Substitutions in a minibinder against a ribonuclease P protein

The binder covers a surface of mixed character on the ribonuclease P protein component from Chloroflexota. A helix presents exposed aromatic rings, and beside it lie strands, a short loop and further helices rich in lysine and arginine. The binder is an 89-residue miniprotein that meets this surface with its own strands and loops.

Target sequence: MRQPLTLTKKADYFSVYQRGKVWRGALIVVRTLPTGLGSTRYGLSVSKKVGNAVIRNRLKRLLREIMRLQVIKPGWDIVFIAQPEAAGADYHELKNSVARLLGQAQLLMNDDKTVNPRFD

Starting binder sequence: MVKLLEILSEEPQGFDAIIIKIKFTDKDGNERYAKVLGLDDDDMPGVAAVVSDSPDDPENPEDADGDEDVEDMTAQEIAEAAVEALKNQ

This is the structural model for those sequences.
């Protein structure tokens, strides 16, 4: 299915860390940088301070699965940084954190109609 | 000759990365500046650098070579790895 592309070059990670806007949560930090390109790319950062290799690989796998389901606006480079507190988080806690932060950054592809027949 | 002259600053970027600023001599003999990113992640070995003699206009970082992580590297080691990578551009 449709999924965001991955950020693979160190130079692109650097740009996001240097110039990107920061959105902080208890489990995840998100750094976002507008690029103006036709696509959005994301990268993951799971520091060795988060845990051993088993823990870090599990977190990366869960985050990749979460990101496969996200529909994100084009034109951005994004880095998701796992906090040490994420070491024990399950899929749902991570998904909720990612979704909330992407929403705060206004990056979700929101299909809101301006007029909905319901009362707001 | 490309060589490191001075480490001017060290700025942690959260707990997972550090940006340092260095002064170095480029291959034309000019003194220049670079900002260098060190990441603490197995999937992103090495360092990346943004070269600027115009401090207000950094471009895309140039990759530093190697599989070595920066997890235990000092700022000096990070700066030297960046200079080595810049020699090959």

All structures and binding effects here are computed, not measured, and may be mistaken. Each variant is built on the best design so far, called the template, and compared with it. Residues belong to the binder unless marked as the target's.

1. Under P45→A, the predicted affinity moves downward. Loop residue P45 hydrogen-bonds through its backbone to target K10. Alanine could do the same, so added loop flexibility may contribute, but the variant has no reliable pose in which to check this.

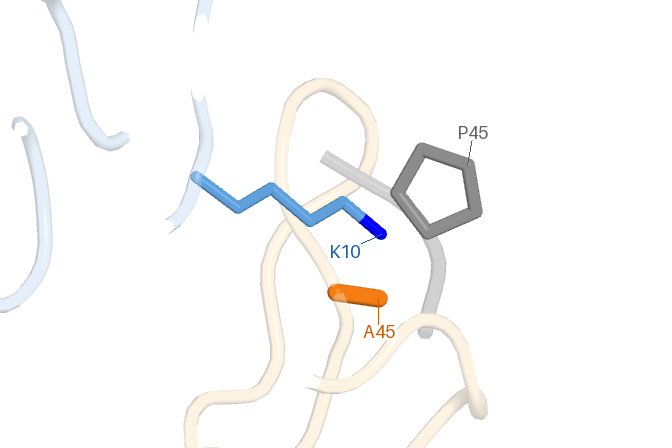
P45→A beside target K10, with the old side chain gray, the new one orange and the target's residues blue. Each close-up shows one of several predicted models, with close polar atoms joined by dashes; the discussion ignores those that don't recur across predictions.

2. Versus the template, L37→P + D42→T is predicted to be the weaker binder. L37, on strand 3, lies against target F14 and Y17, while loop residue D42 pairs with target K48 and R56. The new arrangement is uncertain; proline may disrupt the strand and threonine removes a charge, so either could be responsible.

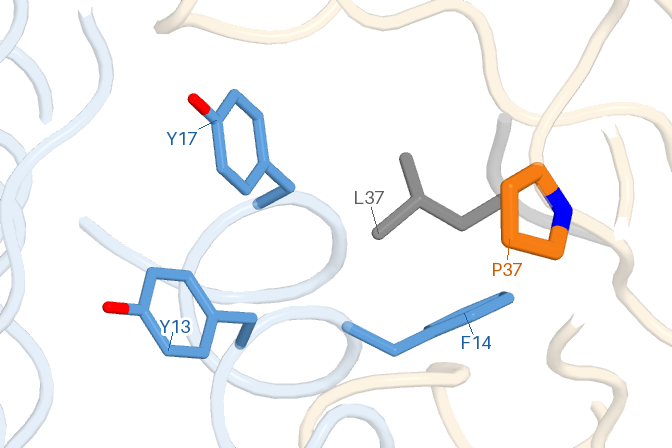
L37→P, laid onto the template's pose, with target Y13, F14 and Y17.

3. For Q13→F, the computed affinity shows a decline from the template. Loop residue Q13 only grazes target Y17 and R31. A rigid ring may fit this margin poorly, though the complex is too uncertain to show why.

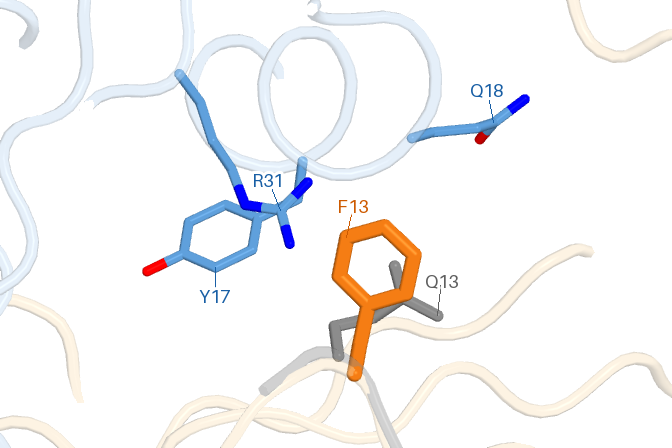
Q13→F near target Y17, Q18 and R31.

4. Of the template and the I19→Q variant, the better predicted binder is the template. I19, on strand 2, rests against target Q18. No dependable pose emerges, but glutamine plausibly sacrifices both nonpolar packing and isoleucine's preference for strands.

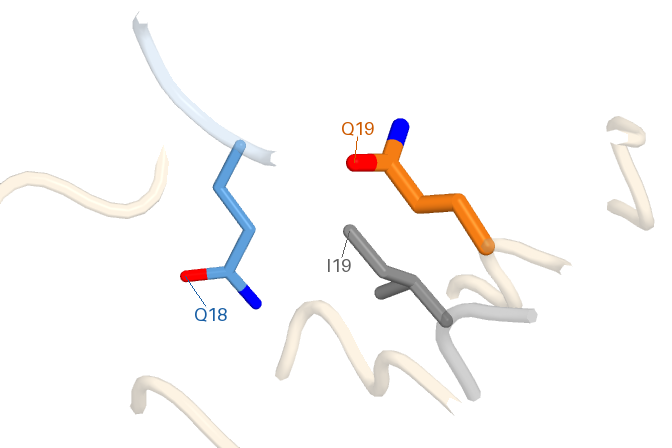
I19→Q beside target Q18.

5. Under A64→E, the predicted affinity hardly moves, and the template stays. The backbone of A64, on strand 5, hydrogen-bonds to target K10, whereas glutamate finds no lasting partner. The salt bridges from D43 to target R64 and from D69 to target K48 also disappear, so the contacts leave the even outcome unexplained.

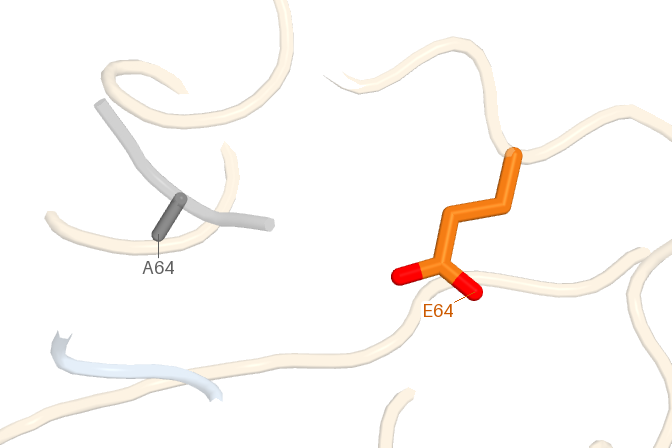
A64→E, with the old binder laid onto the new pose and no target residue close enough to draw.

6. Versus the template, Q13→F + V47→I is expected to bind more weakly. Q13 sits at the fringe of target Y17 and R31, and V47, on strand 4, just brushes target K10. The variant cannot be placed with confidence. Since Q13→F was unfavorable alone, the isoleucine need not be at fault.

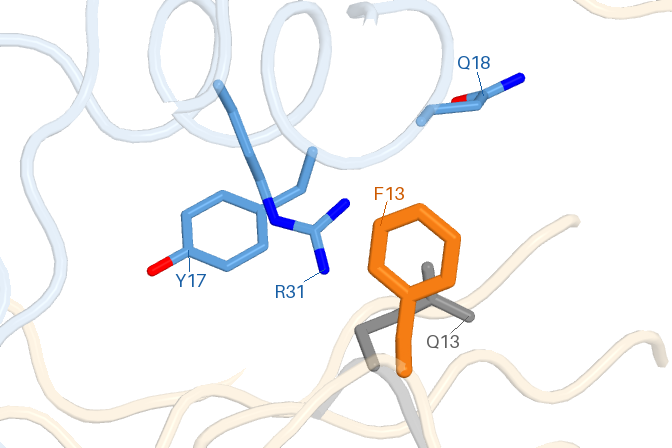
Q13→F with target Y17, Q18 and R31.

7. For L37→R + D63→K, the prediction is a decline in affinity. L37 covers target F14 and Y17, and D63, on strand 5, scarcely reaches target A11. The new contacts are unresolved, but both substitutions add positive charge against a basic target, and arginine also replaces a hydrophobic contact.

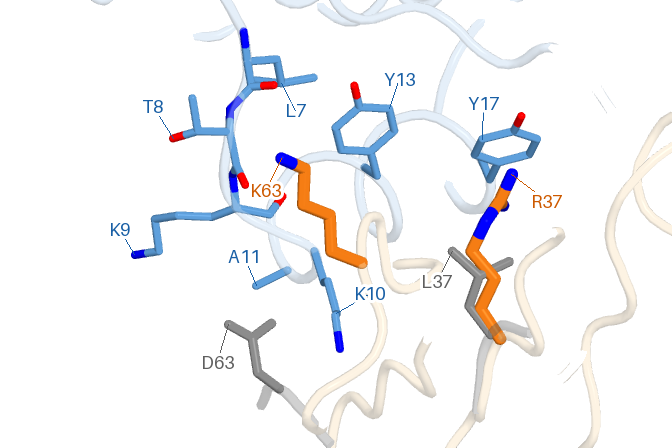
L37→R + D63→K, laid onto the template's pose, near target K10, A11, Y13 and Y17.

8. Of the template and the L37→F variant, the better predicted binder is the variant, by a wide margin. Phenylalanine keeps leucine's contacts with target F14 and Y17 and extends to target K10 and Y13. Around it, I19 gains packing on target F14, K35 a hydrogen bond to target Q18, and M44 contact with target T8. The broad ring appears to fill the helix's aromatic face better and settle its neighbors. This variant becomes the template.

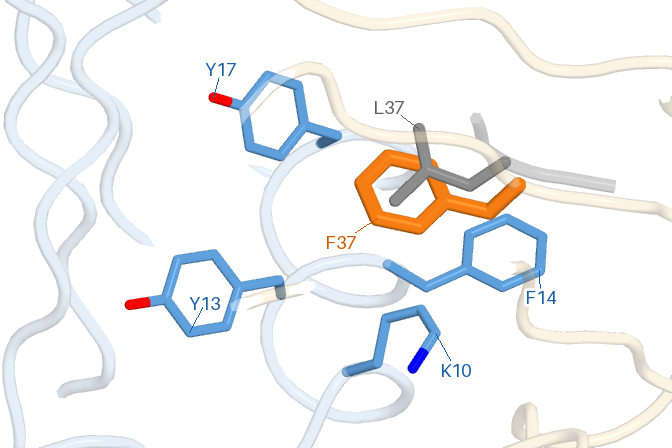
L37→F among target K10, Y13, F14 and Y17.

9. Under A17→L + D69→Q, the modelled affinity moves sharply downward. A17, on strand 2, sits against target Y17, and loop residue D69 forms a salt bridge with target K48. Leucine may crowd the tyrosine, and glutamine gives up the charge pairing, but there is no trustworthy pose and neither change is tried alone.

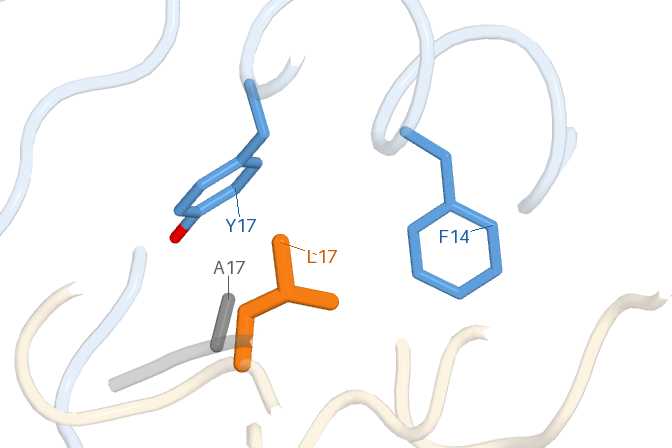
A17→L beside target F14 and Y17.

10. Versus the template, Q13→M + A48→L is predicted to be the stronger binder. Methionine lies against target Y17, as Q13 does in this template. On strand 4, A48 reaches only target K10, while leucine also covers target A11 and F14. That added nonpolar packing is a plausible source of the gain, although the two effects are not separated. Both substitutions are carried forward.

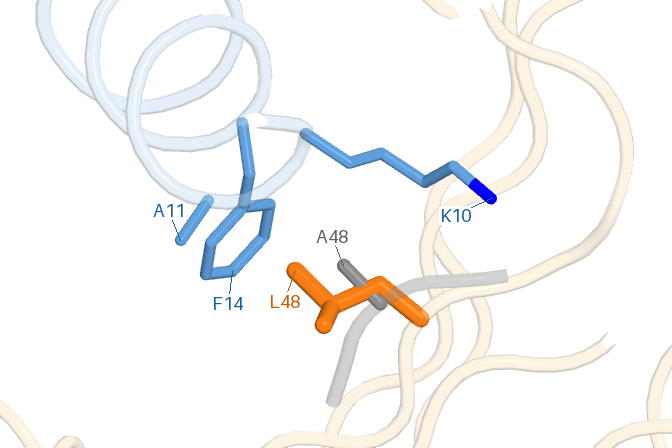
A48→L with target K10, A11 and F14.

11. For F37→I + D40→S, the computed affinity shows a steep decline. F37 spans target K10, Y13, F14 and Y17; D40, also on strand 3, hydrogen-bonds to target S47 and the backbone of target K48. No convincing complex is obtained. The smaller side chains may loosen the hold on both helix and loop.

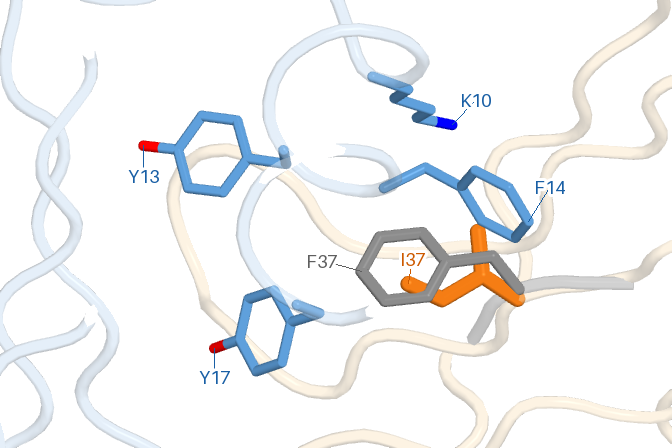
F37→I among target K10, Y13, F14 and Y17.

12. Of the template and the D16→E + E71→R variant, neither is predicted to bind better, so the template stays. Both positions are in loops. Glutamate keeps D16's hydrogen bond to target Y17, loses that to target S45 and touches target I81. Arginine still rests against target K48, but replaces E71's salt bridge with like charges, suggesting that this bridge is dispensable.

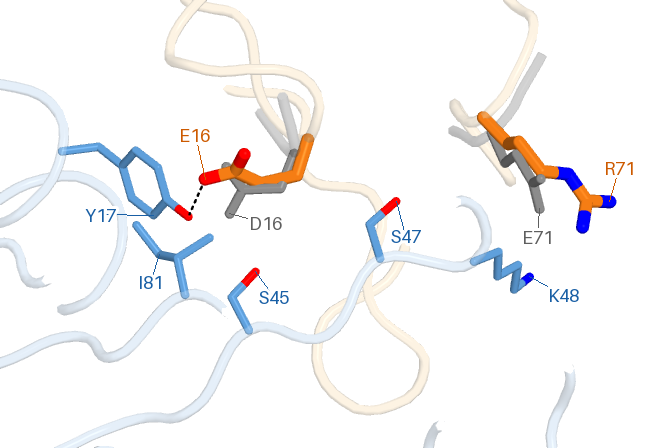
D16→E + E71→R with target Y17, S45, S47, K48 and I81.

13. Under D41→S, the predicted affinity stays about level, and the substitution is not kept. Serine preserves this loop position's hydrogen bond to the backbone of target V46 and touches target S45, but loses the salt bridge to target K60. D42 takes over that bridge, packs against target R56 and bonds backbone to backbone with target V46. Meanwhile D40 loses its bond to the backbone of target K48, and D65 its bridge to target K10. The gains and losses seem to cancel.

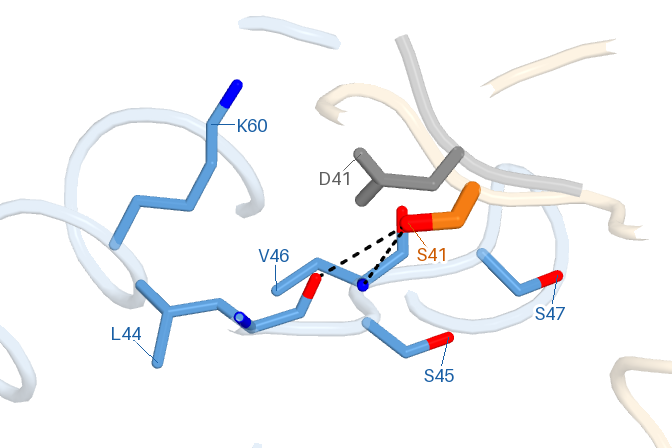
D41→S near target S45, V46 and K60.

14. Versus the template, K35→T + P45→Q is modelled as an equally good binder and is not adopted. On strand 3, threonine retains K35's packing on target F14 but not its hydrogen bond to target Q18. Glutamine keeps the backbone bond to target K10 and adds a hydrogen bond to target K48, which alanine's side chain could not offer. The G66 backbone also engages target K10, while M44 leaves target K9. Proline is evidently replaceable in this setting.

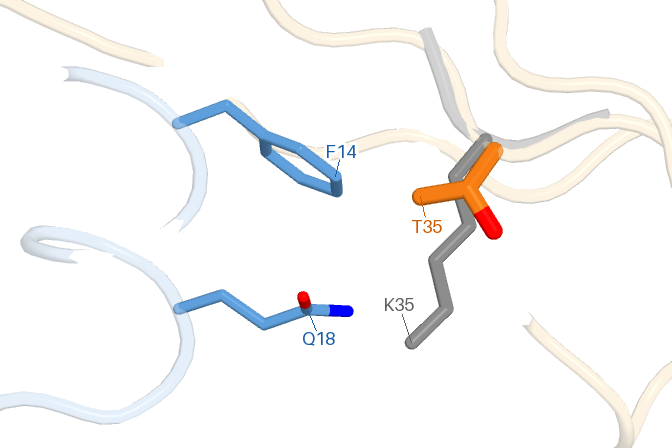
K35→T beside target F14 and Q18.

15. For D41→P + E71→I, the prediction is a large decline in affinity. D41 engages target K60 and the backbone of target V46, and E71 pairs with target K48. The variant's placement is unclear. Both charges were removed earlier at little cost, so I suspect that proline distorts the loop, though isoleucine may contribute.

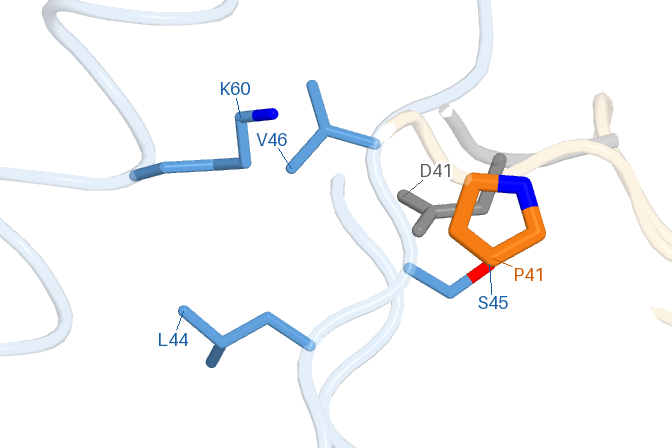
D41→P near target L44, S45, V46 and K60.

16. Of the template and the D16→L + D57→E variant, the better predicted binder is the template, by far. Leucine lies against target Y17, S45, S47 and I81 but cannot make D16's hydrogen bonds to target Y17 and S45. Loop position 57 has no stable contact in either form. D42 and G66 gain contacts, while K35, F37 and L39 lose theirs with target Q18, K10 and Y13 respectively. Covering hydroxyl groups without supplying a partner is the likeliest cost, although D16→L is not tested alone.

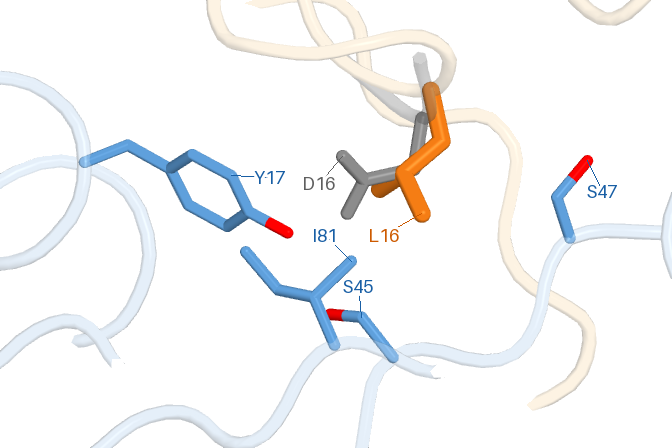
D16→L among target Y17, S45, S47 and I81.

17. Under F15→W + D40→W, the expected affinity moves downward. At loop position 15, tryptophan keeps contact with target P84 and trades packing on target K49 for a hydrogen bond to target Q83. W40 merely skims the target loop, losing aspartate's bonds to target S47 and the backbone of target K48. E71 picks up those bonds, apparently without making up for the pair of bulkier rings.

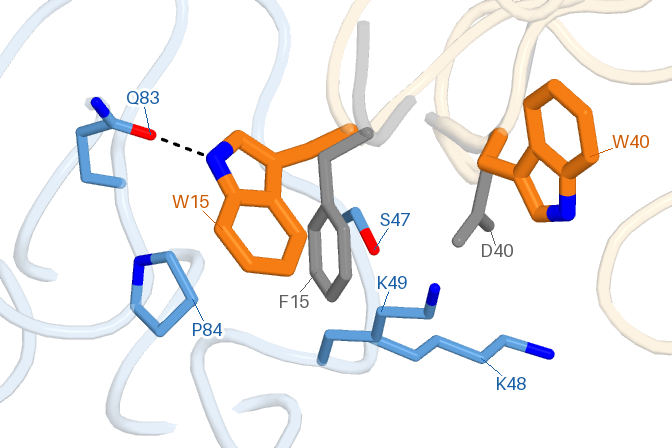
F15→W + D40→W with target S47, K48, K49, Q83 and P84.

18. Versus the template, D41→S + D63→T is predicted to be the stronger binder, and both substitutions are kept. S41 rests on target S45, giving up aspartate's bonds to target V46 and K60. D42 again gains the backbone bond with target V46 and packing on target R56, and D40 exchanges its bond to the backbone of target K48 for a salt bridge with target K49. Position 63 loses its faint touch on target A11. Because D41→S alone was neutral on the same template, D63→T seems to matter, by itself or in combination, but its own contacts do not show how.

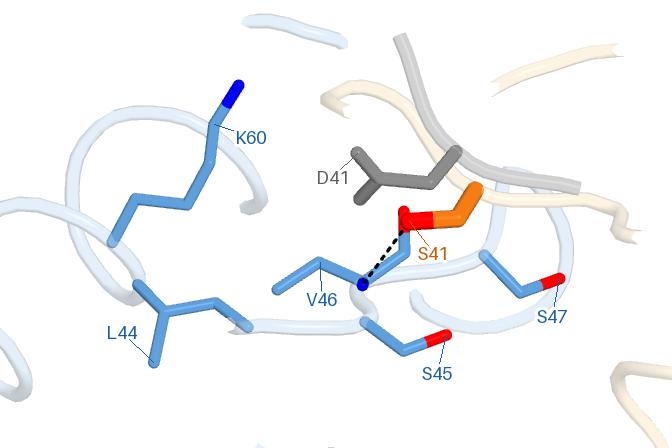
D41→S with target L44, S45, V46, S47 and K60.

The best design overall is variant 18, carrying Q13→M + L37→F + D41→S + A48→L + D63→T. It is predicted to bind far better than the starting design, and its interface is modelled with confidence.

Final binder sequence: MVKLLEILSEEPMGFDAIIIKIKFTDKDGNERYAKVFGLDSDDMPGVLAVVSDSPDDPENPETADGDEDVEDMTAQEIAEAAVEALKNQ

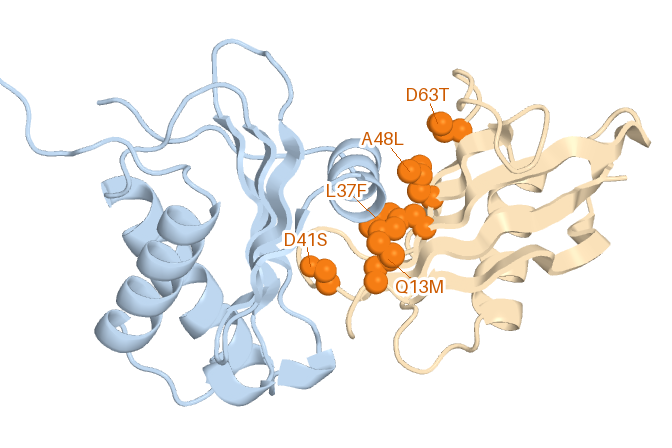
The whole final complex, with the target pale blue, the binder pale orange and the side chains that differ from the start as orange spheres.

The predictions favor, above all, hydrophobic cover for the target helix bearing K10, Y13, F14 and Y17. Phenylalanine at binder position 37 is the clearest preference, surrounded by L39, M44, L48, V50 and I19, with a small A17 and a flexible M13 against target Y17.

Beside that patch, they favor hydrogen-bond acceptors: an acid at position 16 for target Y17, and D40 for target S47, with F15 packed against target K49 and P84. The acidic D42 and D43 answer target R56, K60 and R64, while position 41 can be a small, neutral serine, which does best together with T63.

The predictions disfavor alanine at 45, phenylalanine at 13 and glutamine at 19. On the less direct evidence of paired substitutions, they also argue against proline at 37 or 41, arginine or isoleucine at 37, a nonpolar residue at 16, and extra bulk at 17 or 40.